# Tuning a nanobody against an Eggerthella sinensis response regulator

The target is a response regulator transcription factor from Eggerthella sinensis, possibly just one domain of it: EAPEDAARRLSQSIVARCDEIAAAYALSPRETEVFMLLAQGRTCSFVQEELVLAESTVKTHMSHIYGKLGVSGRQEMMDLLFGESKEKTGA

The starting binder is a 119-residue nanobody: QVQLVESGGGLVQAGGSLRLSCTASGRTDRIYVMAWFRQAPGKEREFLATVNLRYGRTYYMDSVKGRFTISRDKGKNTVYLQMDSLKPEDTAVYYCTALLSGGGASIYWGQGTQVTVSS

The site is largely helical. Target Ile21, Tyr25 and Leu80 offer nonpolar surface, the stretch from Gly67 to Ser72 offers backbone for hydrogen bonding, and Arg17, Glu20, Glu76 and Asp79 supply charge. At the outset, the binder's framework residues Phe37 and Phe47 lie against target Tyr25, CDR2 covers the Gly67 to Ser72 stretch, and CDR3 reaches from Arg17 to Leu80.

Numbering runs sequentially along each chain and follows no antibody scheme. Every swap is in the binder, and each candidate is built on the current lead and compared with it. All structures and binding effects here are computed estimates, untested by experiment.

## 1. V33F

Val33, in CDR1, only grazes target Tyr25 and Leu69. Per the model, V33F probably impairs recognition severely. The variant finds no reliable binding pose, so its contacts cannot be read. My inference is that a phenyl ring needs more room than this position has. The starting design stays the lead.

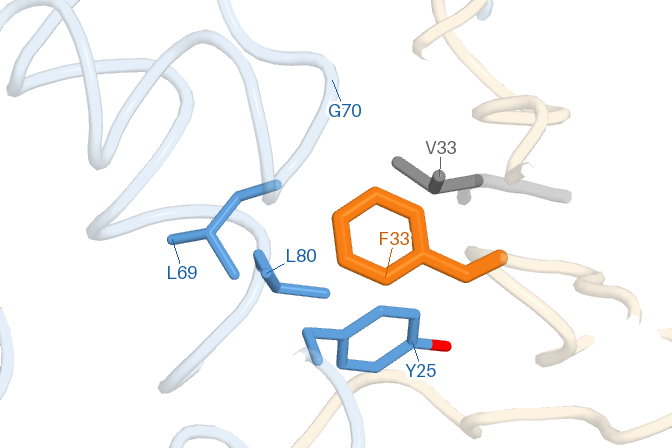
V33F near target Tyr25, Leu69, Gly70 and Leu80, with the old side chain gray, the new one orange and target residues blue, as in all the close-ups. Throughout, dashed lines are the polar contacts of just the one model drawn; the text follows the consensus of the predictions, so the two can differ.

## 2. R30Y + Y59S

Arg30 in CDR1 has no stable contact with the target, while Tyr59 in CDR2 rests on target Gly67 and Lys68. With R30Y + Y59S, the binder is predicted to bind less readily. Tyr30 is no more engaged than the arginine, and Ser59 hydrogen-bonds to the Gly67 backbone. One small polar contact may be a poor trade for a packed ring, though the two swaps are not separated here. Neither is kept.

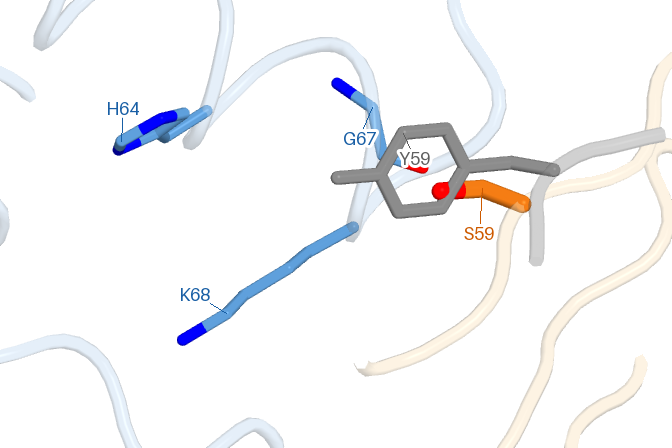
Y59S beside target His64, Gly67 and Lys68.

## 3. Y59Q + L100Y

Here Tyr59, on target Gly67 and Lys68, changes together with Leu100, a CDR3 residue that brushes target Leu80. Predicted binding deteriorates sharply versus the current lead, and the pair is dropped. There is no dependable pose to inspect. Losing the ring at 59, adding bulk at 100, or both could be responsible.

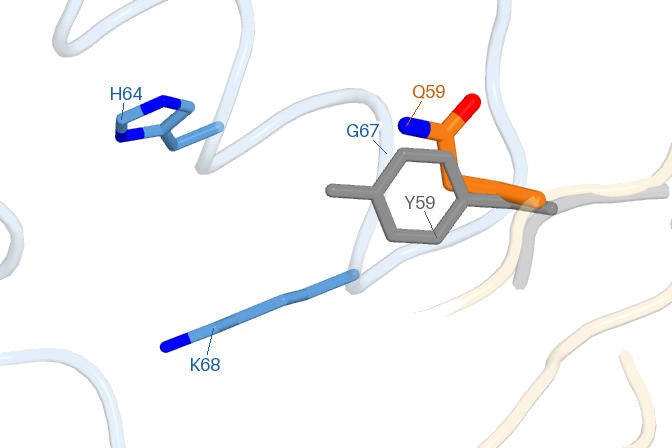
Y59Q with target His64, Gly67 and Lys68.

## 4. Y59R

This candidate alters only Tyr59 and its packing against target Gly67 and Lys68. The model suggests that Y59R weakens recognition, so the tyrosine stays. The pose is again uncertain. Because glycine has no side chain, a flat ring can lie close to the helix there, and a flexible arginine probably cannot reproduce that fit.

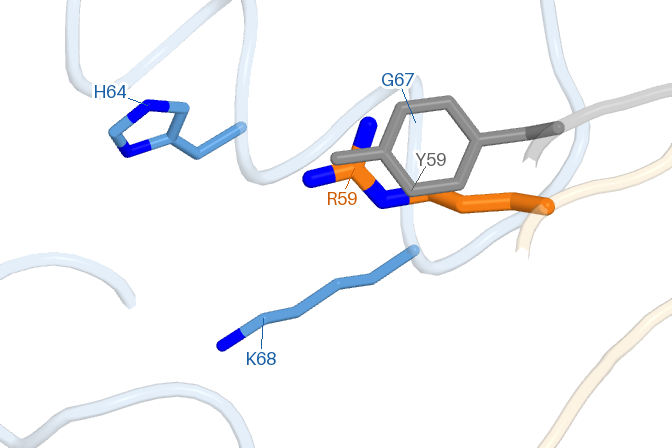
Y59R next to target His64, Gly67 and Lys68.

## 5. G103P

Gly103 in CDR3 makes glancing contact with target Leu81. Carrying G103P, the binder is expected to bind about as before. The proline packs against target Phe82, so the loop apparently accepts a more rigid residue, but the added contact brings no clear benefit. The lead is unchanged.

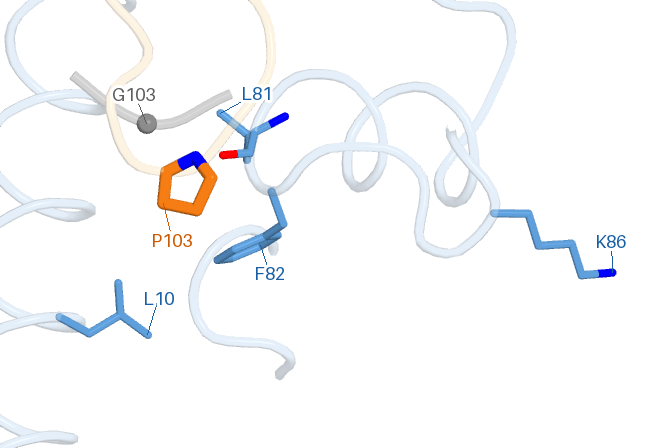
G103P among target Leu10, Leu81, Phe82 and Lys86.

## 6. Y32I + T97I

Tyr32 in CDR1 hydrogen-bonds to the backbone of target Glu76 and packs against Asp79 and Leu80, while Thr97 in CDR3 just reaches target Tyr25. Computed binding holds steady, and the pair is not adopted.

Ile32 retains only Leu80, and Ile97 packs on Tyr25. Binder Thr50 and Asn52 gain hydrogen bonds to the backbone of target Lys68 and Leu69, but CDR3 loses some of its hold on Tyr25 and Leu80. The gains and losses seem to cancel.

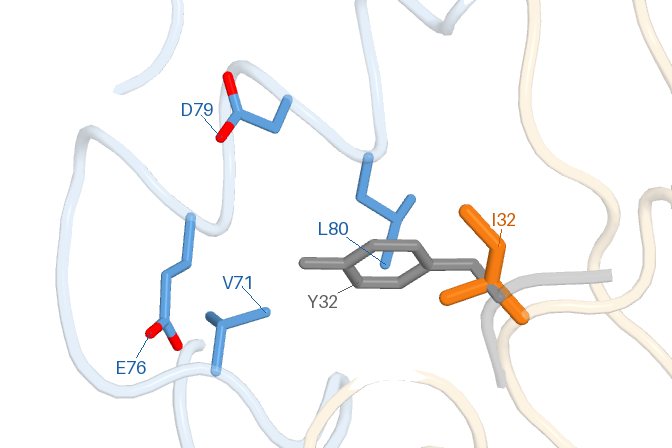
Y32I facing target Val71, Glu76, Asp79 and Leu80.

## 7. R30Q + R57G

Arg30 has no lasting contact, whereas Arg57 in CDR2 lies against target Ser72 and forms a salt bridge with Glu76. Per the model, R30Q + R57G probably impairs recognition, and both are discarded. Neither new residue engages the target, and binder Ser101 slips off target Leu80. Losing every contact at 57 is a plausible cause, although an effect from position 30 cannot be excluded.

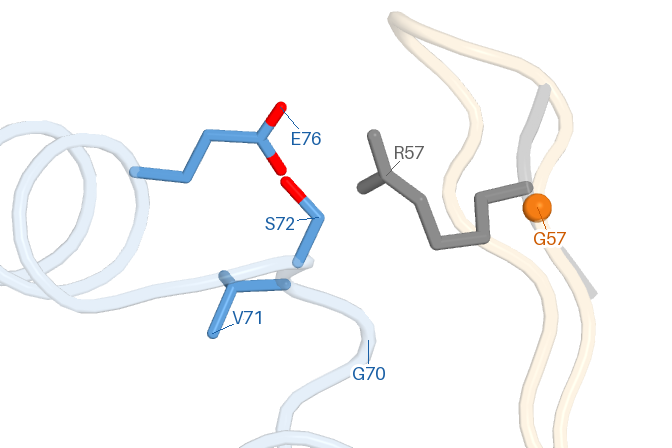
R57G near target Gly70, Val71, Ser72 and Glu76.

## 8. Y32F + R57S

Both original residues engage target Glu76, Tyr32 through a backbone hydrogen bond and Arg57 through the salt bridge. With Y32F + R57S, the binder is predicted to bind much as before, so the lead stands.

Phe32 still packs on target Asp79 and Leu80, and Ser57 hydrogen-bonds to the Gly70 backbone. Binder Arg45 and Tyr55 add hydrogen bonds to the target's Ala24 backbone and Asp79, respectively. The salt bridge therefore looks dispensable, at least when other polar contacts take its place.

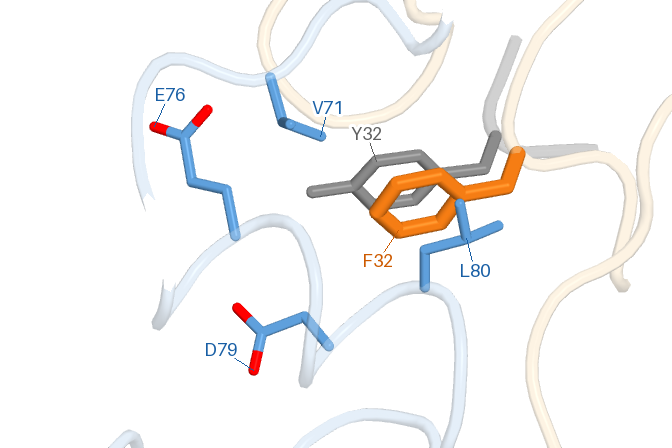
Y32F beside target Val71, Glu76, Asp79 and Leu80.

## 9. L99S

Leu99 in CDR3 nestles among target Ile21, Tyr25 and Leu80. With L99S, modelled binding deteriorates against the current lead, and the swap is rejected. Serine hydrogen-bonds to Tyr25 but gives up the packing, and binder Ser101 also loses Leu80. A hydroxyl is probably little compensation for leaving this greasy patch unfilled.

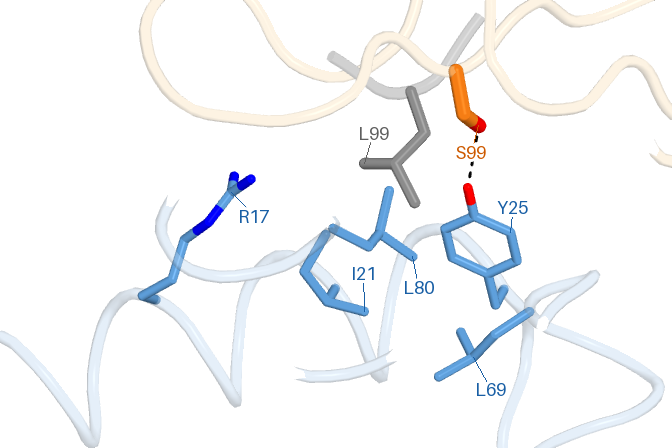
L99S surrounded by target Arg17, Ile21, Tyr25, Leu69 and Leu80.

## 10. L99A

The same leucine, bridging target Ile21, Tyr25 and Leu80, now becomes alanine. The model indicates that L99A weakens recognition, so Leu99 is retained. No trustworthy pose emerges. Since a small nonpolar residue suffers as a small polar one does, the position seems to need leucine's volume.

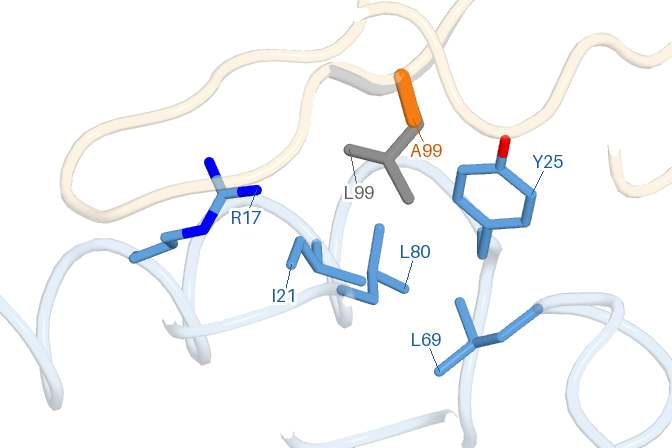
L99A overlaid on the earlier design's pose, with target Arg17, Ile21, Tyr25, Leu69 and Leu80.

## 11. Y59E

Tyr59, lying over target Gly67 and Lys68, is exchanged for an acid. The binder is expected to bind less readily with Y59E, and the swap is set aside. Glutamate could in principle pair with Lys68, but the model settles on no convincing pose. With both charges unfavorable as single swaps, the likeliest common cause is loss of the aromatic face.

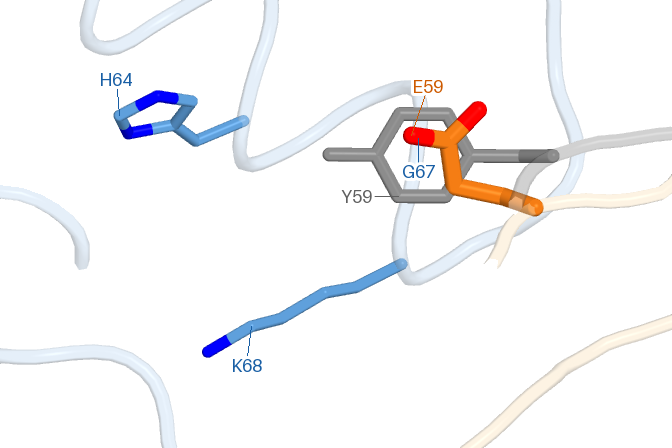
Y59E alongside target His64, Gly67 and Lys68.

## 12. A105K

Ala105 in CDR3 packs against target Arg17. With A105K, predicted binding improves, and this candidate becomes the current lead.

The lysine itself only skims target Glu20. The firmer gains belong to its binder neighbors: the Gly104 backbone hydrogen-bonds to target Arg17, Ser106 hydrogen-bonds to Glu20, and Ile107 packs on Tyr25. I read this as a better-seated loop, perhaps helped by a positive charge near Glu20.

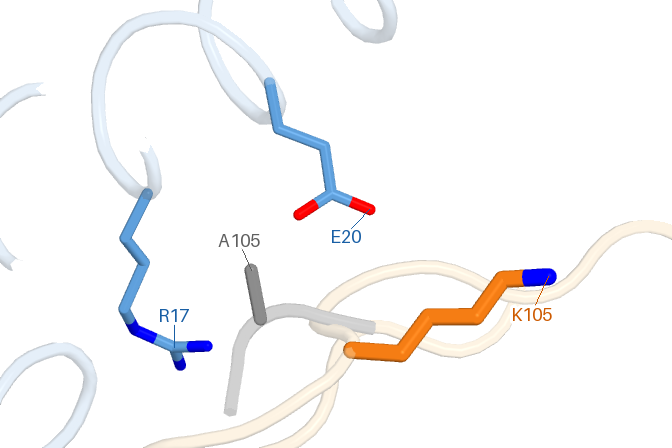
A105K near target Arg17 and Glu20.

## 13. Y32Q

In the new lead's model, Tyr32 packs only on target Leu80. Per the model, Y32Q probably enhances recognition, and it is carried forward alongside A105K.

Gln32 keeps the Leu80 contact, and binder Val33 shifts from target Gly70 to Leu80. Binder Thr50 and Asn52 gain hydrogen bonds to the backbone of target Lys68 and Leu69, while Gly104 loses its bond to Arg17. A slimmer side chain may let CDR2 settle closer. Those same two bonds appeared with Y32I + T97I without a net gain, however, so they are not the whole explanation.

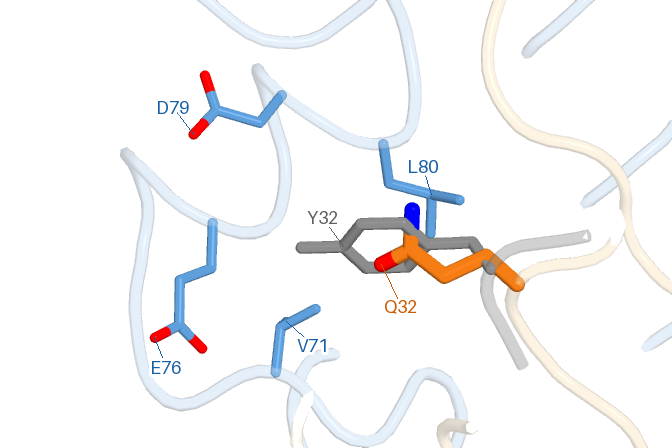
Y32Q facing target Val71, Glu76, Asp79 and Leu80.

## 14. R54S

In the current lead, Arg54 of CDR2 packs against target Glu84 and forms a salt bridge with it. With R54S, the binder is predicted to bind less readily, so the arginine remains.

Ser54 makes no persistent contact. CDR3 moves as well: Ser101 and Gly102 let go of target Leu80, and Ile107 trades packing on Ile21 for a backbone hydrogen bond to Glu20. The cost may reflect this wider shift as much as the missing charge pair.

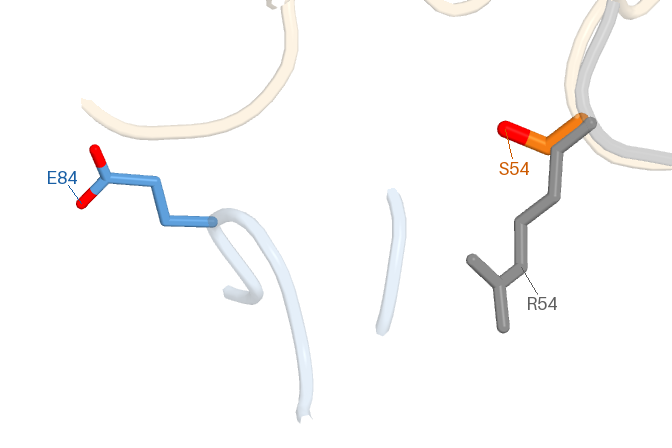
R54S with target Glu84.

## 15. T50S + Y55H

Thr50 packs on target Lys68 and hydrogen-bonds to its backbone, while Tyr55, also in CDR2, rests on target Val71 and Glu76. Computed binding deteriorates steeply versus the current lead, and neither swap is kept.

Ser50 hydrogen-bonds to the backbone of Gly67 and Lys68 but no longer packs there. His55 packs on Glu76 and hydrogen-bonds to it, but loses Val71. Binder Asn52 and Arg57 also lose contacts with target Leu69 and Gly70. The new polar contacts apparently cannot offset the lost fit, though I cannot assign the damage to either swap alone.

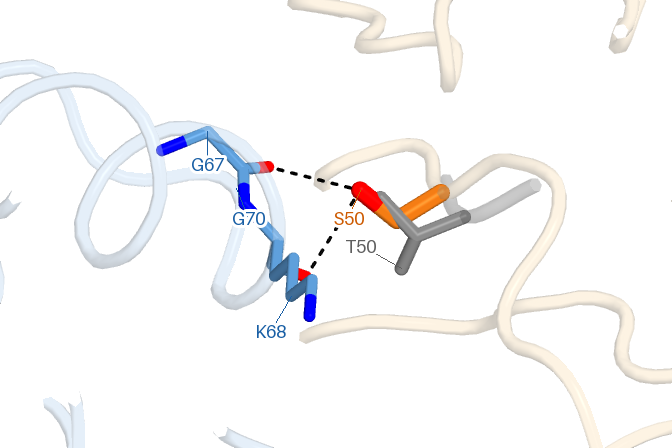
T50S beside target Gly67, Lys68 and Gly70.

## 16. G103N + K105G

Gly103 lightly touches target Arg17 and Leu81, and Lys105 is at the edge of target Glu20. The model suggests that G103N + K105G leaves recognition intact, and the lead stays as it is.

The Asn103 backbone bonds to the Leu81 backbone, and the Gly105 backbone bonds to Arg17. Meanwhile, binder Ser106 loses its bonds to Arg17 and Glu20, and Arg54 stops packing on target Glu84. The loop seems to have more than one workable arrangement, and lysine is not essential in this one.

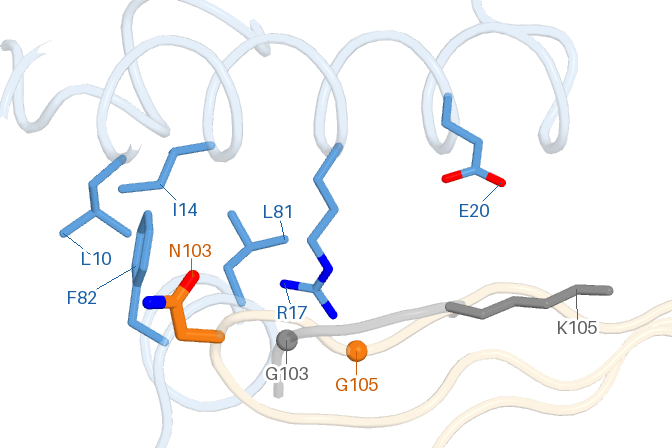
G103N + K105G with target Leu10, Ile14, Arg17, Glu20, Leu81 and Phe82.

## 17. T50D

Thr50, with its packing and backbone hydrogen bond at target Lys68, now changes alone. Given T50D, the binder is expected to bind far less readily, and the swap is dropped.

Asp50 makes only faint contact with target Gly67 through Gly70. Binder Val33, Arg54 and Arg57 all lose packing, although Ser106 gains some on target Arg17. A carboxylate probably sits badly near backbone carbonyls, and like serine it lacks threonine's methyl group.

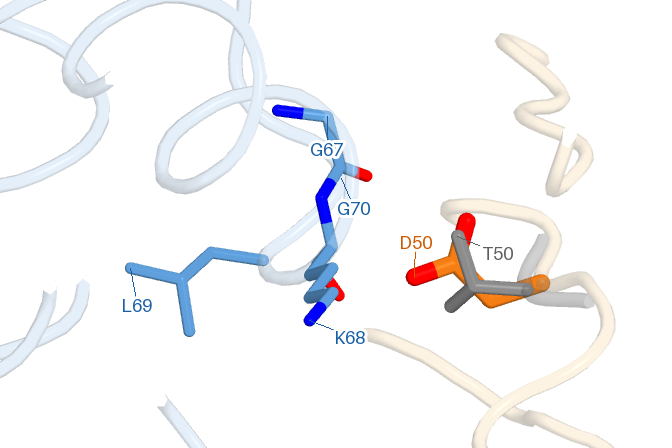
T50D next to target Gly67, Lys68, Leu69 and Gly70.

## 18. V33S + S101R

Val33 in CDR1 and Ser101 in CDR3 both pack on target Leu80. With V33S + S101R, predicted binding improves over the current lead, and both swaps are kept.

Ser33 hydrogen-bonds to the backbone of target Leu69 and packs on Gly70, while Arg101 lies along Asp79 and Leu80. Binder Gln32 now packs on Val71 and hydrogen-bonds to Glu76 and the Gly70 backbone. In exchange, binder Thr50 and Asn52 give up their bonds to Lys68 and Leu69, and Arg54 its packing on Glu84.

CDR1 appears to take over backbone recognition from CDR2. A small residue at 33 fits the earlier result with phenylalanine, and arginine suits an acidic neighborhood, but the credit belongs to the pair.

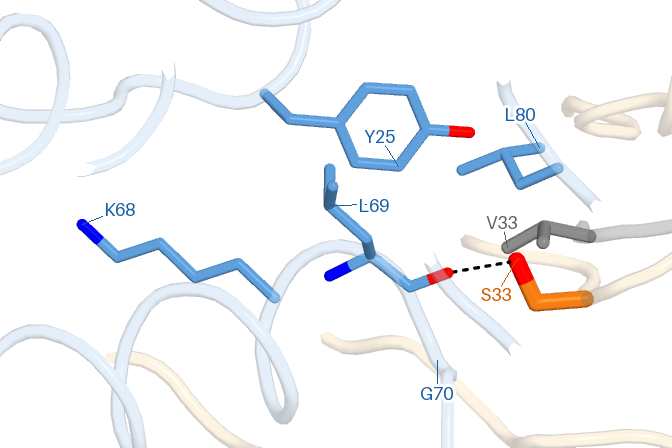
V33S among target Tyr25, Lys68, Leu69, Gly70 and Leu80.

## The resulting design

The best design overall carries Y32Q + V33S + S101R + A105K. Its interface is modelled with confidence, and it is predicted to bind far better than the starting nanobody.

Its sequence is: QVQLVESGGGLVQAGGSLRLSCTASGRTDRIQSMAWFRQAPGKEREFLATVNLRYGRTYYMDSVKGRFTISRDKGKNTVYLQMDSLKPEDTAVYYCTALLRGGGKSIYWGQGTQVTVSS

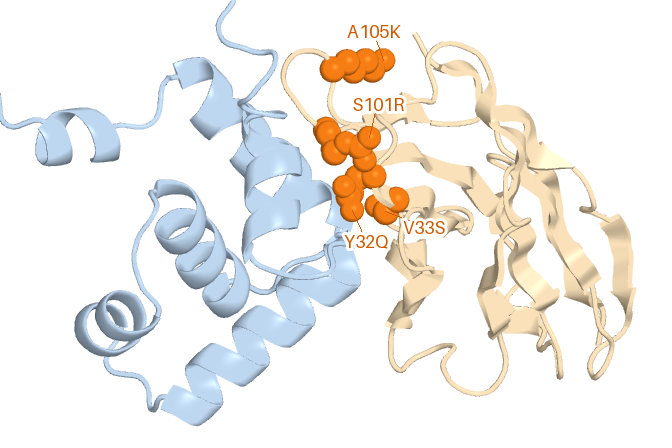
The whole final complex, with the target pale blue, the binder pale orange and the side chains that differ from the start as orange spheres.

## What this target wants from a binder

The predictions favor a well-filled nonpolar center. Binder Leu99 covers target Ile21, Tyr25, Leu69 and Leu80, supported at Tyr25 by Phe37, Phe47 and Ile107, none of which was varied. Over the target's Gly67 and Lys68, the models prefer an aromatic ring at 59 and threonine at 50.

Around that center, they favor polar groups that reach the target's backbone. Glutamine at 32 and, as part of a pair, serine at 33 serve the Leu69 to Val71 stretch, while the CDR3 backbone bonds to target Arg17 and Leu80. Basic residues at 54, 101 and 105 are compatible with the acidic rim, though Lys105 seems to act indirectly and the salt bridge from 57 looks replaceable. Position 103 is tolerant.

The changes to avoid, by these predictions, are a bulky ring at 33, a small side chain at 99, an acid at 50, serine at 54, and trading Tyr59 for a charged or small polar residue. On this surface, a new hydrogen bond seldom appears to repay the loss of good packing at 50, 59 or 99.